A tryptophan, set in a strand near two phenylalanines, is the most distinctive residue of this site on a DUF1905 domain-containing protein from Rhizobiaceae. The binder is a 122-residue nanobody, numbered sequentially along its chain rather than by an antibody scheme. All structures and effects on binding here are a model's predictions, plausible perhaps, but never measured.

Target: MSATGQVIRFEAEVIRFDGAGGWHAVFLPDDAASEARFFGRPNALGSIAVIVDVNTSSARTSLFPDKQRQSFLLPLNARLRKDAEITAGDRIAVVLTLID

Starting nanobody: QVQLQESGGGLVQAGGSLRLSCAASGTTRKIIVMGWYRQAPGKERELVASIVISGSTNYADSVKGRFTISRDNAKNTVYLQMNSLKPEDTAVYYCAVALLPDSEGDRDYPYWGQGTQVTVSS

At the outset, CDR1 lies against the target's A20, L45 and F64, and CDR2 meets W23 and the stretch from D66 to Q68. CDR3 runs from N43 and L45 across to P75 and N77, while the framework residues Y37 and W112 touch the target's A44. Every change is made in the nanobody and judged against the current lead, the best design so far.

## Variant 1: S54G

S54 in CDR2 rests on the target's W23 and hydrogen bonds to D66. With glycine here, predicted affinity decreases. G54 only grazes W23 and has no side chain to offer its neighbours, which probably leaves this spot underfilled.

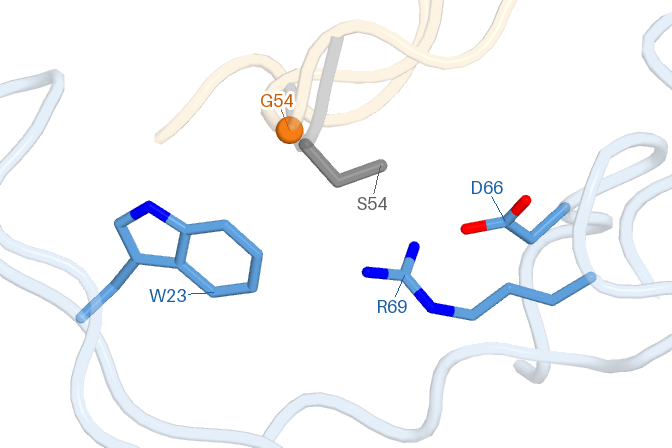
S54G near the target's W23, D66 and R69, with the old side chain in gray, the new residue in orange and target residues in blue. Here and below, any dashes link polar atoms that lie close in one sampled model; only those that persist from model to model count as bonds in the text.

## Variant 2: S54D

The same serine, between the target's W23 and D66, becomes aspartate. This is expected to reduce affinity. D54 keeps the W23 contact and forms a salt bridge with the target's R69, but it also sits close to D66. Repulsion between the carboxylates, and the cost of putting a charge beside an aromatic ring, may outweigh the new pairing.

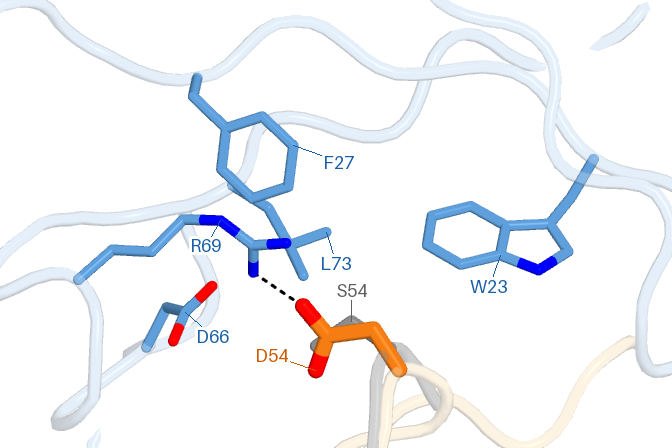
S54D with the target's W23, F27, D66, R69 and L73.

## Variant 3: A98V

A98 in CDR3 sits against the target's F64, and valine enlarges it. The result is a predicted loss. V98 reaches both L45 and F64, while the nanobody's P101 picks up F64 and its D108 hydrogen bonds to S62. These added contacts do not explain the outcome, though a branched side chain may strain the base of the loop.

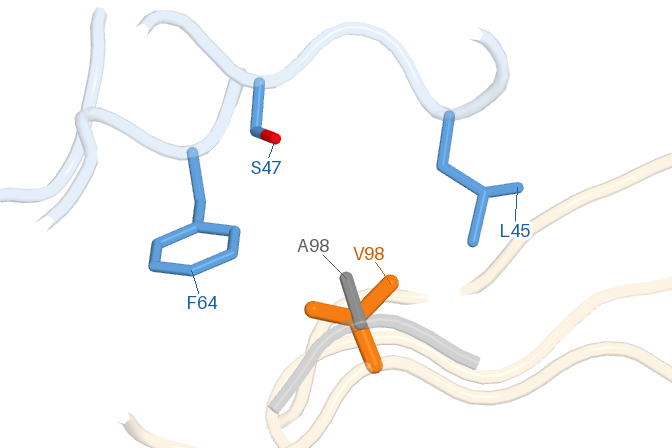
A98V with the target's L45, S47 and F64.

## Variant 4: N58H

Histidine replaces N58 of CDR2, which leans on the target's K67. The change is predicted to be about neutral. H58 touches the same lysine, apparently doing much the same job, and the starting design remains the current lead.

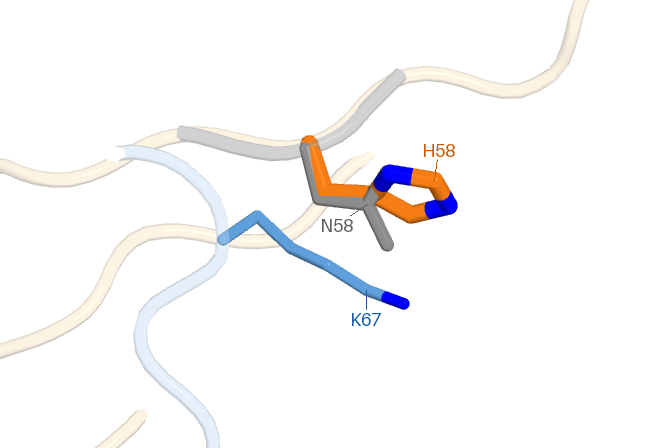
N58H beside the target's K67.

## Variant 5: S56N

S56 in CDR2 hydrogen bonds to the target's D66 and nestles against Q68. With asparagine in its place, the nanobody is far less likely to bind, by the model, which cannot settle on a binding arrangement. Asparagine can also hydrogen bond, so its greater size and different geometry are the likely trouble.

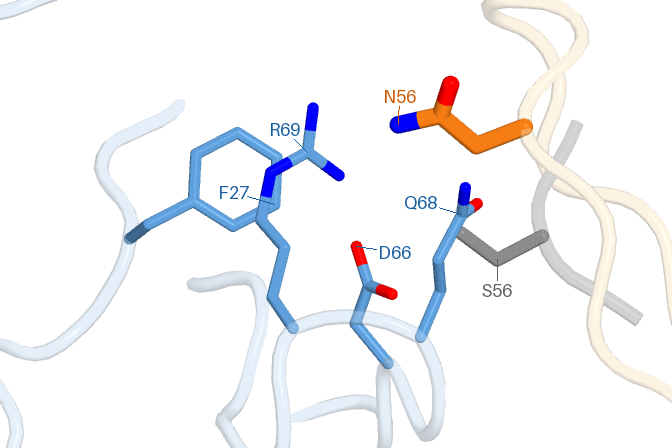
S56N with the target's F27, D66, Q68 and R69.

## Variant 6: E104D

E104 in CDR3 has no lasting contact with the target, and aspartate shortens it by one carbon. Predicted affinity increases, making this the current lead. D104 hydrogen bonds to the target's N77 and forms a salt bridge with R79. The shorter, less flexible side chain probably holds its charge where these partners can use it.

The rest of the interface adjusts too. The nanobody's K30 and L100 gain W23 and its I32 gains L73, while I53 and N73 leave the target's A20 and A96 leaves L45.

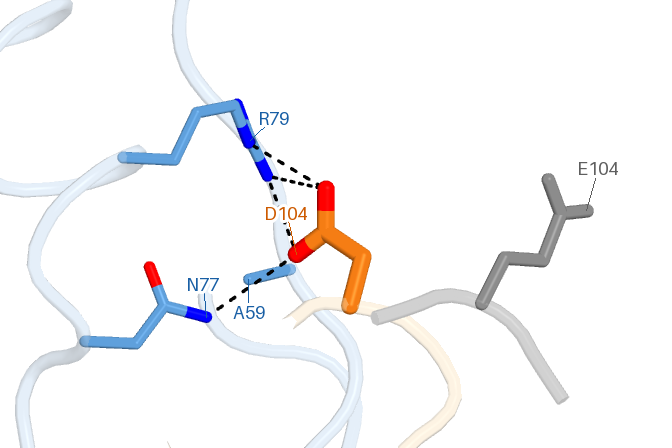
E104D with the target's A59, N77 and R79.

## Variant 7: S56Q

In the current lead, S56 hydrogen bonds to the target's D66 and to both the side chain and backbone of Q68. Glutamine here brings a large predicted loss, with no reliable placement of the nanobody. A long amide presumably cannot reproduce the close-range bonds of a small hydroxyl.

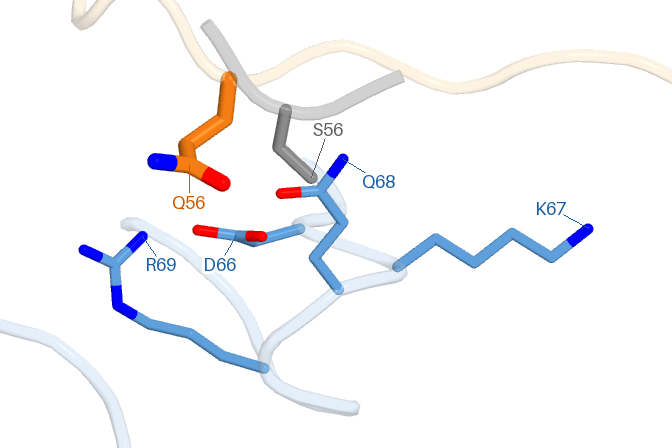
S56Q with the target's D66, K67, Q68 and R69.

## Variant 8: A98V

Valine returns at position 98, now alongside D104, in a design where the alanine only brushes the target's L45 and F64. It is predicted to be deleterious. V98 makes fuller contact with both, but the nanobody's S56 no longer lies against Q68. The extra bulk may shift how the nanobody sits, at a cost elsewhere.

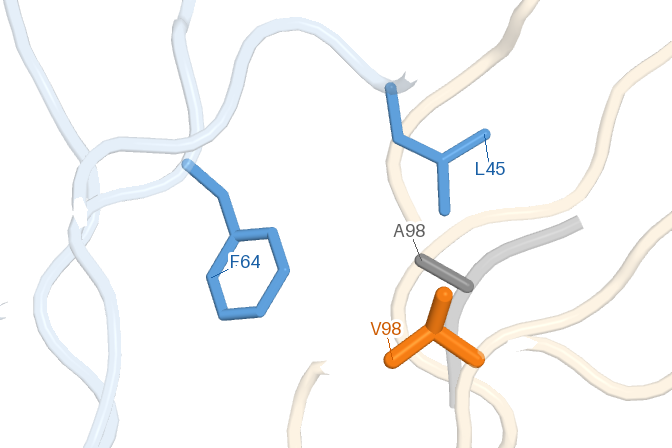
A98V with the target's L45 and F64.

## Variant 9: V33W

V33 in CDR1 touches the target's L45 and F64, and tryptophan puts a much larger hydrophobic group there. The model finds this variant less likely to bind. W33 retains L45 but loses F64, while the neighbouring I32 gains the target's P75. The indole seems to fit this patch less well than the compact valine.

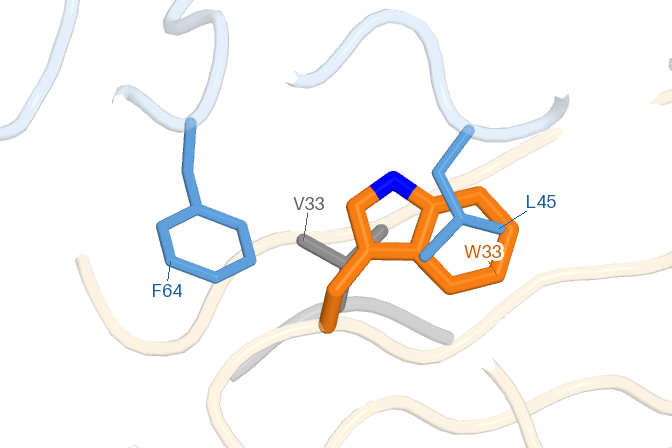
V33W with the target's L45 and F64.

## Variant 10: L100V

L100 in CDR3 spans the target's W23 and P75. Shortening it to valine is expected to reduce affinity sharply. V100 loses W23 and hardly reaches P75, and the nanobody's D104 gives up its hydrogen bond to N77. New contacts elsewhere, including I32 with W23, do not compensate. Leucine's reach is probably what seats this part of the loop.

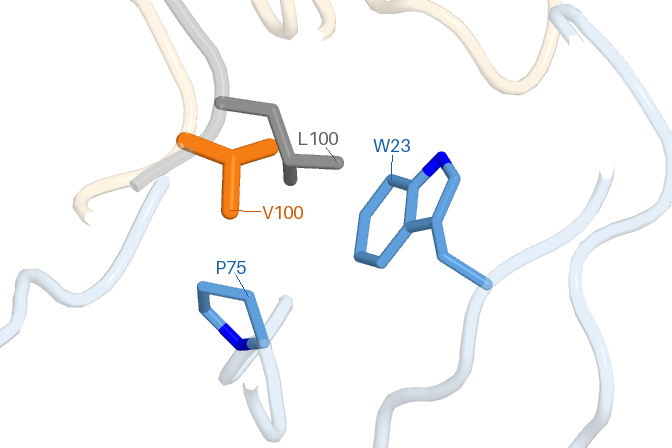
L100V with the target's W23 and P75.

## Variant 11: S56F

Phenylalanine replaces S56, the hydrogen-bonding partner of the target's D66 and Q68. Predicted affinity decreases steeply, and the model offers no trustworthy complex. Amides and an aromatic ring now give the same result here, suggesting that the position needs something both small and polar.

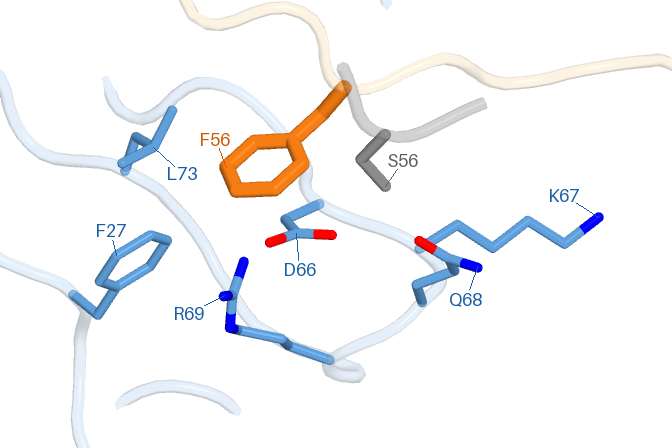
S56F with the target's F27, D66, K67, Q68, R69 and L73.

## Variant 12: K30Y

K30 in CDR1 lies along the target's A20 and W23 and hydrogen bonds to the A20 backbone. Tyrosine gives a predicted loss. Y30 looks well accommodated, bonding to the backbone of A20, G21 and G22 and touching W23. However, the nanobody's I32 loses L73 and its D104 loses the bond to N77, so local gains may come at the expense of the wider fit.

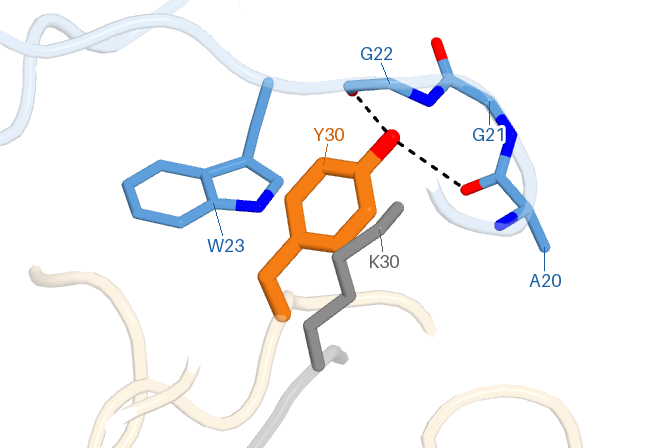
K30Y with the target's A20, G21, G22 and W23.

## Variant 13: D108N

D108 in CDR3 sits against the target's S62 and hydrogen bonds to it. Asparagine, similar in shape but uncharged, is predicted to be deleterious. N108 keeps that bond and touches A49, yet the nanobody's D104 loses both N77 and R79. The negative charge may help hold CDR3 in the shape that presents D104.

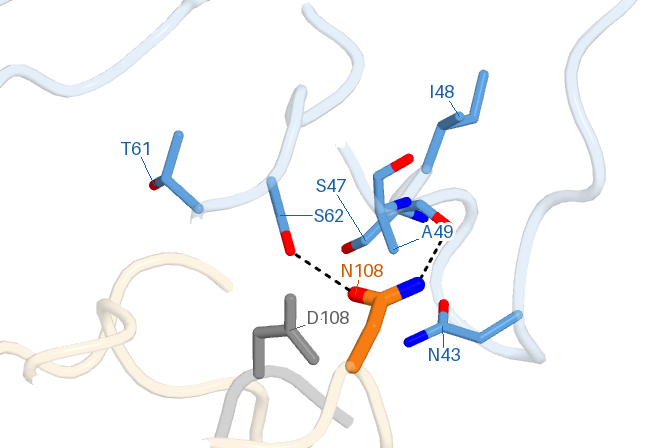
D108N with the target's N43, S47, I48, A49, T61 and S62.

## Variant 14: V97F

V97 in CDR3 just skims the target's L45. Changing it to phenylalanine is expected to reduce affinity. F97 engages L45 no better, and the interface partly reverts: I53, N73 and A96 of the nanobody regain their starting contacts, while L100 loses W23, I32 loses L73 and P101 loses F64. The ring probably acts indirectly, by disturbing the loops.

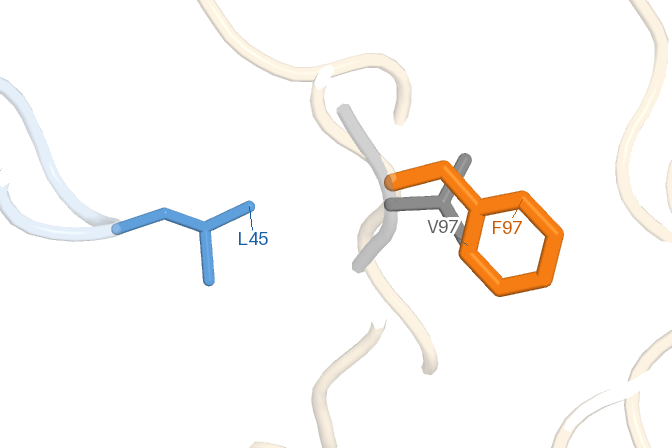
V97F near the target's L45.

## Variant 15: P110A

P110, late in CDR3, rests on the target's L45. With alanine, the nanobody is less likely to bind, by the model. A110 still touches L45, but further along the loop L100 loses the target's W23 and D104 its bond to N77. Proline's rigidity may matter more here than its direct contact.

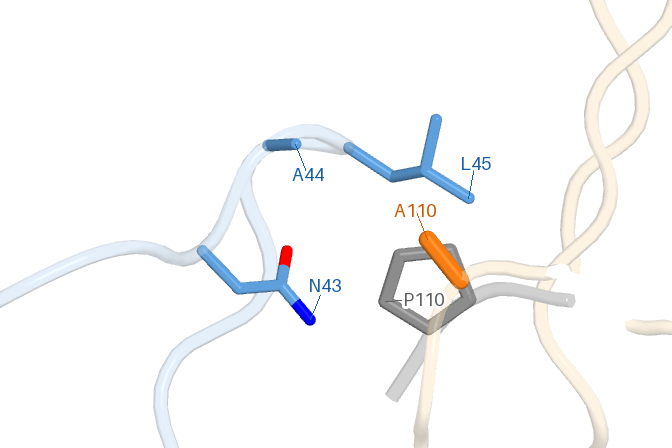
P110A with the target's N43, A44 and L45.

## Variant 16: G55F

G55 in CDR2 makes only glancing contact with the target's Q68. Phenylalanine there produces a large predicted loss. F55 finds no stable partner, and its neighbours suffer: S54 loses its hydrogen bond to D66, and S56 its bond to the Q68 backbone. Glycine probably permits a turn that other residues adopt poorly.

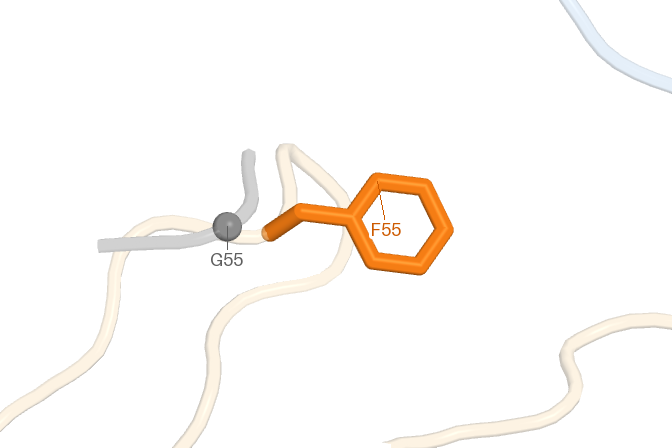
S54's neighbour G55 changed to phenylalanine (G55F), with no target residue close enough to be drawn.

## Variant 17: D108R

Arginine reverses the charge of D108, the CDR3 partner of the target's S62. This is predicted to be strongly deleterious, and the model can no longer place the nanobody with confidence. Removing the charge is already unfavourable in the model, and a long positive side chain presumably adds crowding and repulsion from the target's nearby R60.

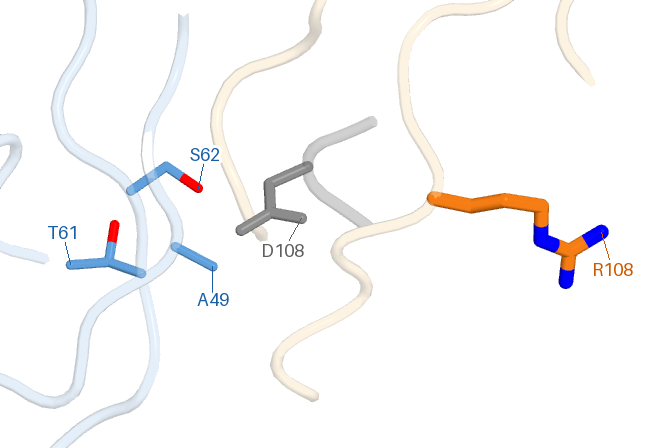
D108R laid onto the earlier design's pose, with the target's A49, T61 and S62.

## Variant 18: S54I

In the current lead, S54 hydrogen bonds to the target's D66. Isoleucine is expected to enhance affinity, and this variant becomes the current lead, carrying D104 with it. I54 settles among the target's F17, W23, F27 and L73. The nanobody's I32 moves from L73 to W23, and S56 and T57 each give up a hydrogen bond to Q68.

Filling this hydrophobic pocket appears to be worth more than the polar contacts lost. That also fits the earlier changes here, since glycine leaves the pocket empty and aspartate brings it a charge.

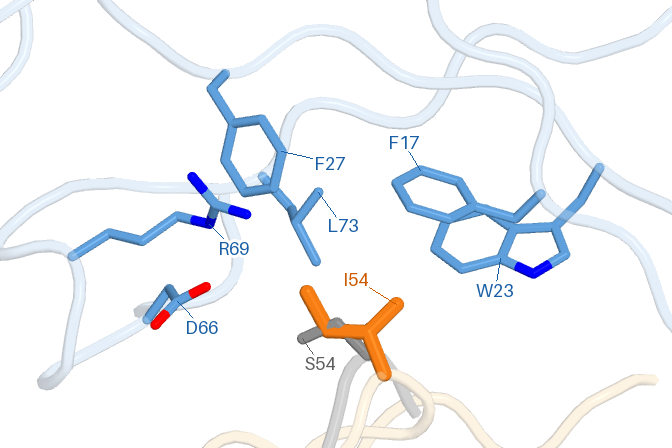
S54I with the target's F17, W23, F27, D66, R69 and L73.

## Variant 19: D102L

D102 in CDR3 is only loosely in touch with the target's N77. Leucine gives a predicted gain and is kept. L102 lies against the target's W23, and its backbone hydrogen bonds to that of A78. The nanobody's D108 gains F64, while I32 lets go of W23. Replacing a little-used charge with a hydrophobic group probably covers the tryptophan better and draws the loop closer.

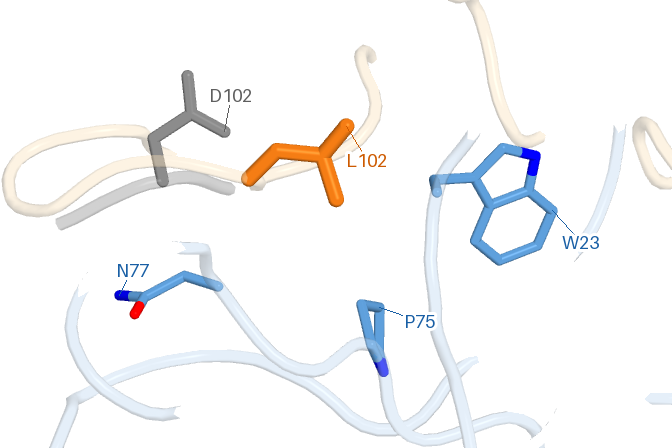
D102L with the target's W23, P75 and N77.

## The resulting design

The best design overall combines E104D, S54I and D102L. The model is confident of its interface and rates it far more likely to bind than the starting nanobody.

Final nanobody: QVQLQESGGGLVQAGGSLRLSCAASGTTRKIIVMGWYRQAPGKERELVASIVIIGSTNYADSVKGRFTISRDNAKNTVYLQMNSLKPEDTAVYYCAVALLPLSDGDRDYPYWGQGTQVTVSS

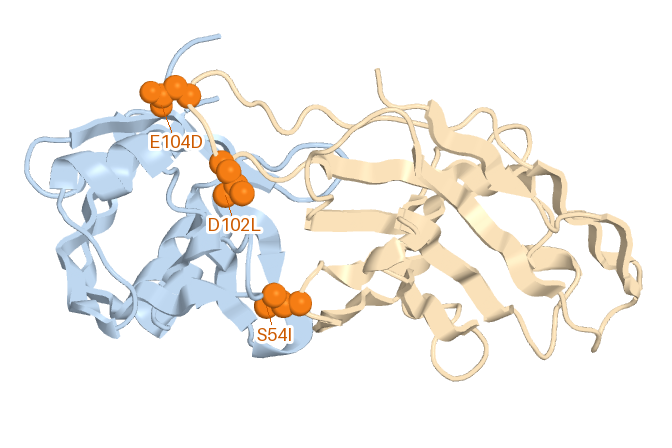
The whole final complex, with the target in pale blue, the nanobody in pale orange and the side chains that differ from the start as orange spheres.

## What this target wants

The predictions favor hydrophobic cover around the target's W23, which the nanobody's K30, I53, I54, L100 and L102 all touch in the final design. Isoleucine at 54 fills the pocket shared with F17 and F27, leucine at 100 has the length to reach P75 as well, and leucine at 102 adds cover from CDR3.

Around that core, the model prefers short polar side chains: serine at 56 for the target's D66 and Q68, aspartate at 104 for N77 and R79, and aspartate at 108 for S47 and S62. Glycine at 55 and proline at 110 are favored, probably for loop shape, while position 58 accepts asparagine or histidine.

The predictions argue against enlarging position 56, shortening 100, putting a negative charge at 54, or removing or reversing the one at 108. They also disfavor extra bulk at 33, 97 and 98, near the target's L45 and F64, and tyrosine at 30. Added local contacts seem to help only when the rest of the interface stays well seated.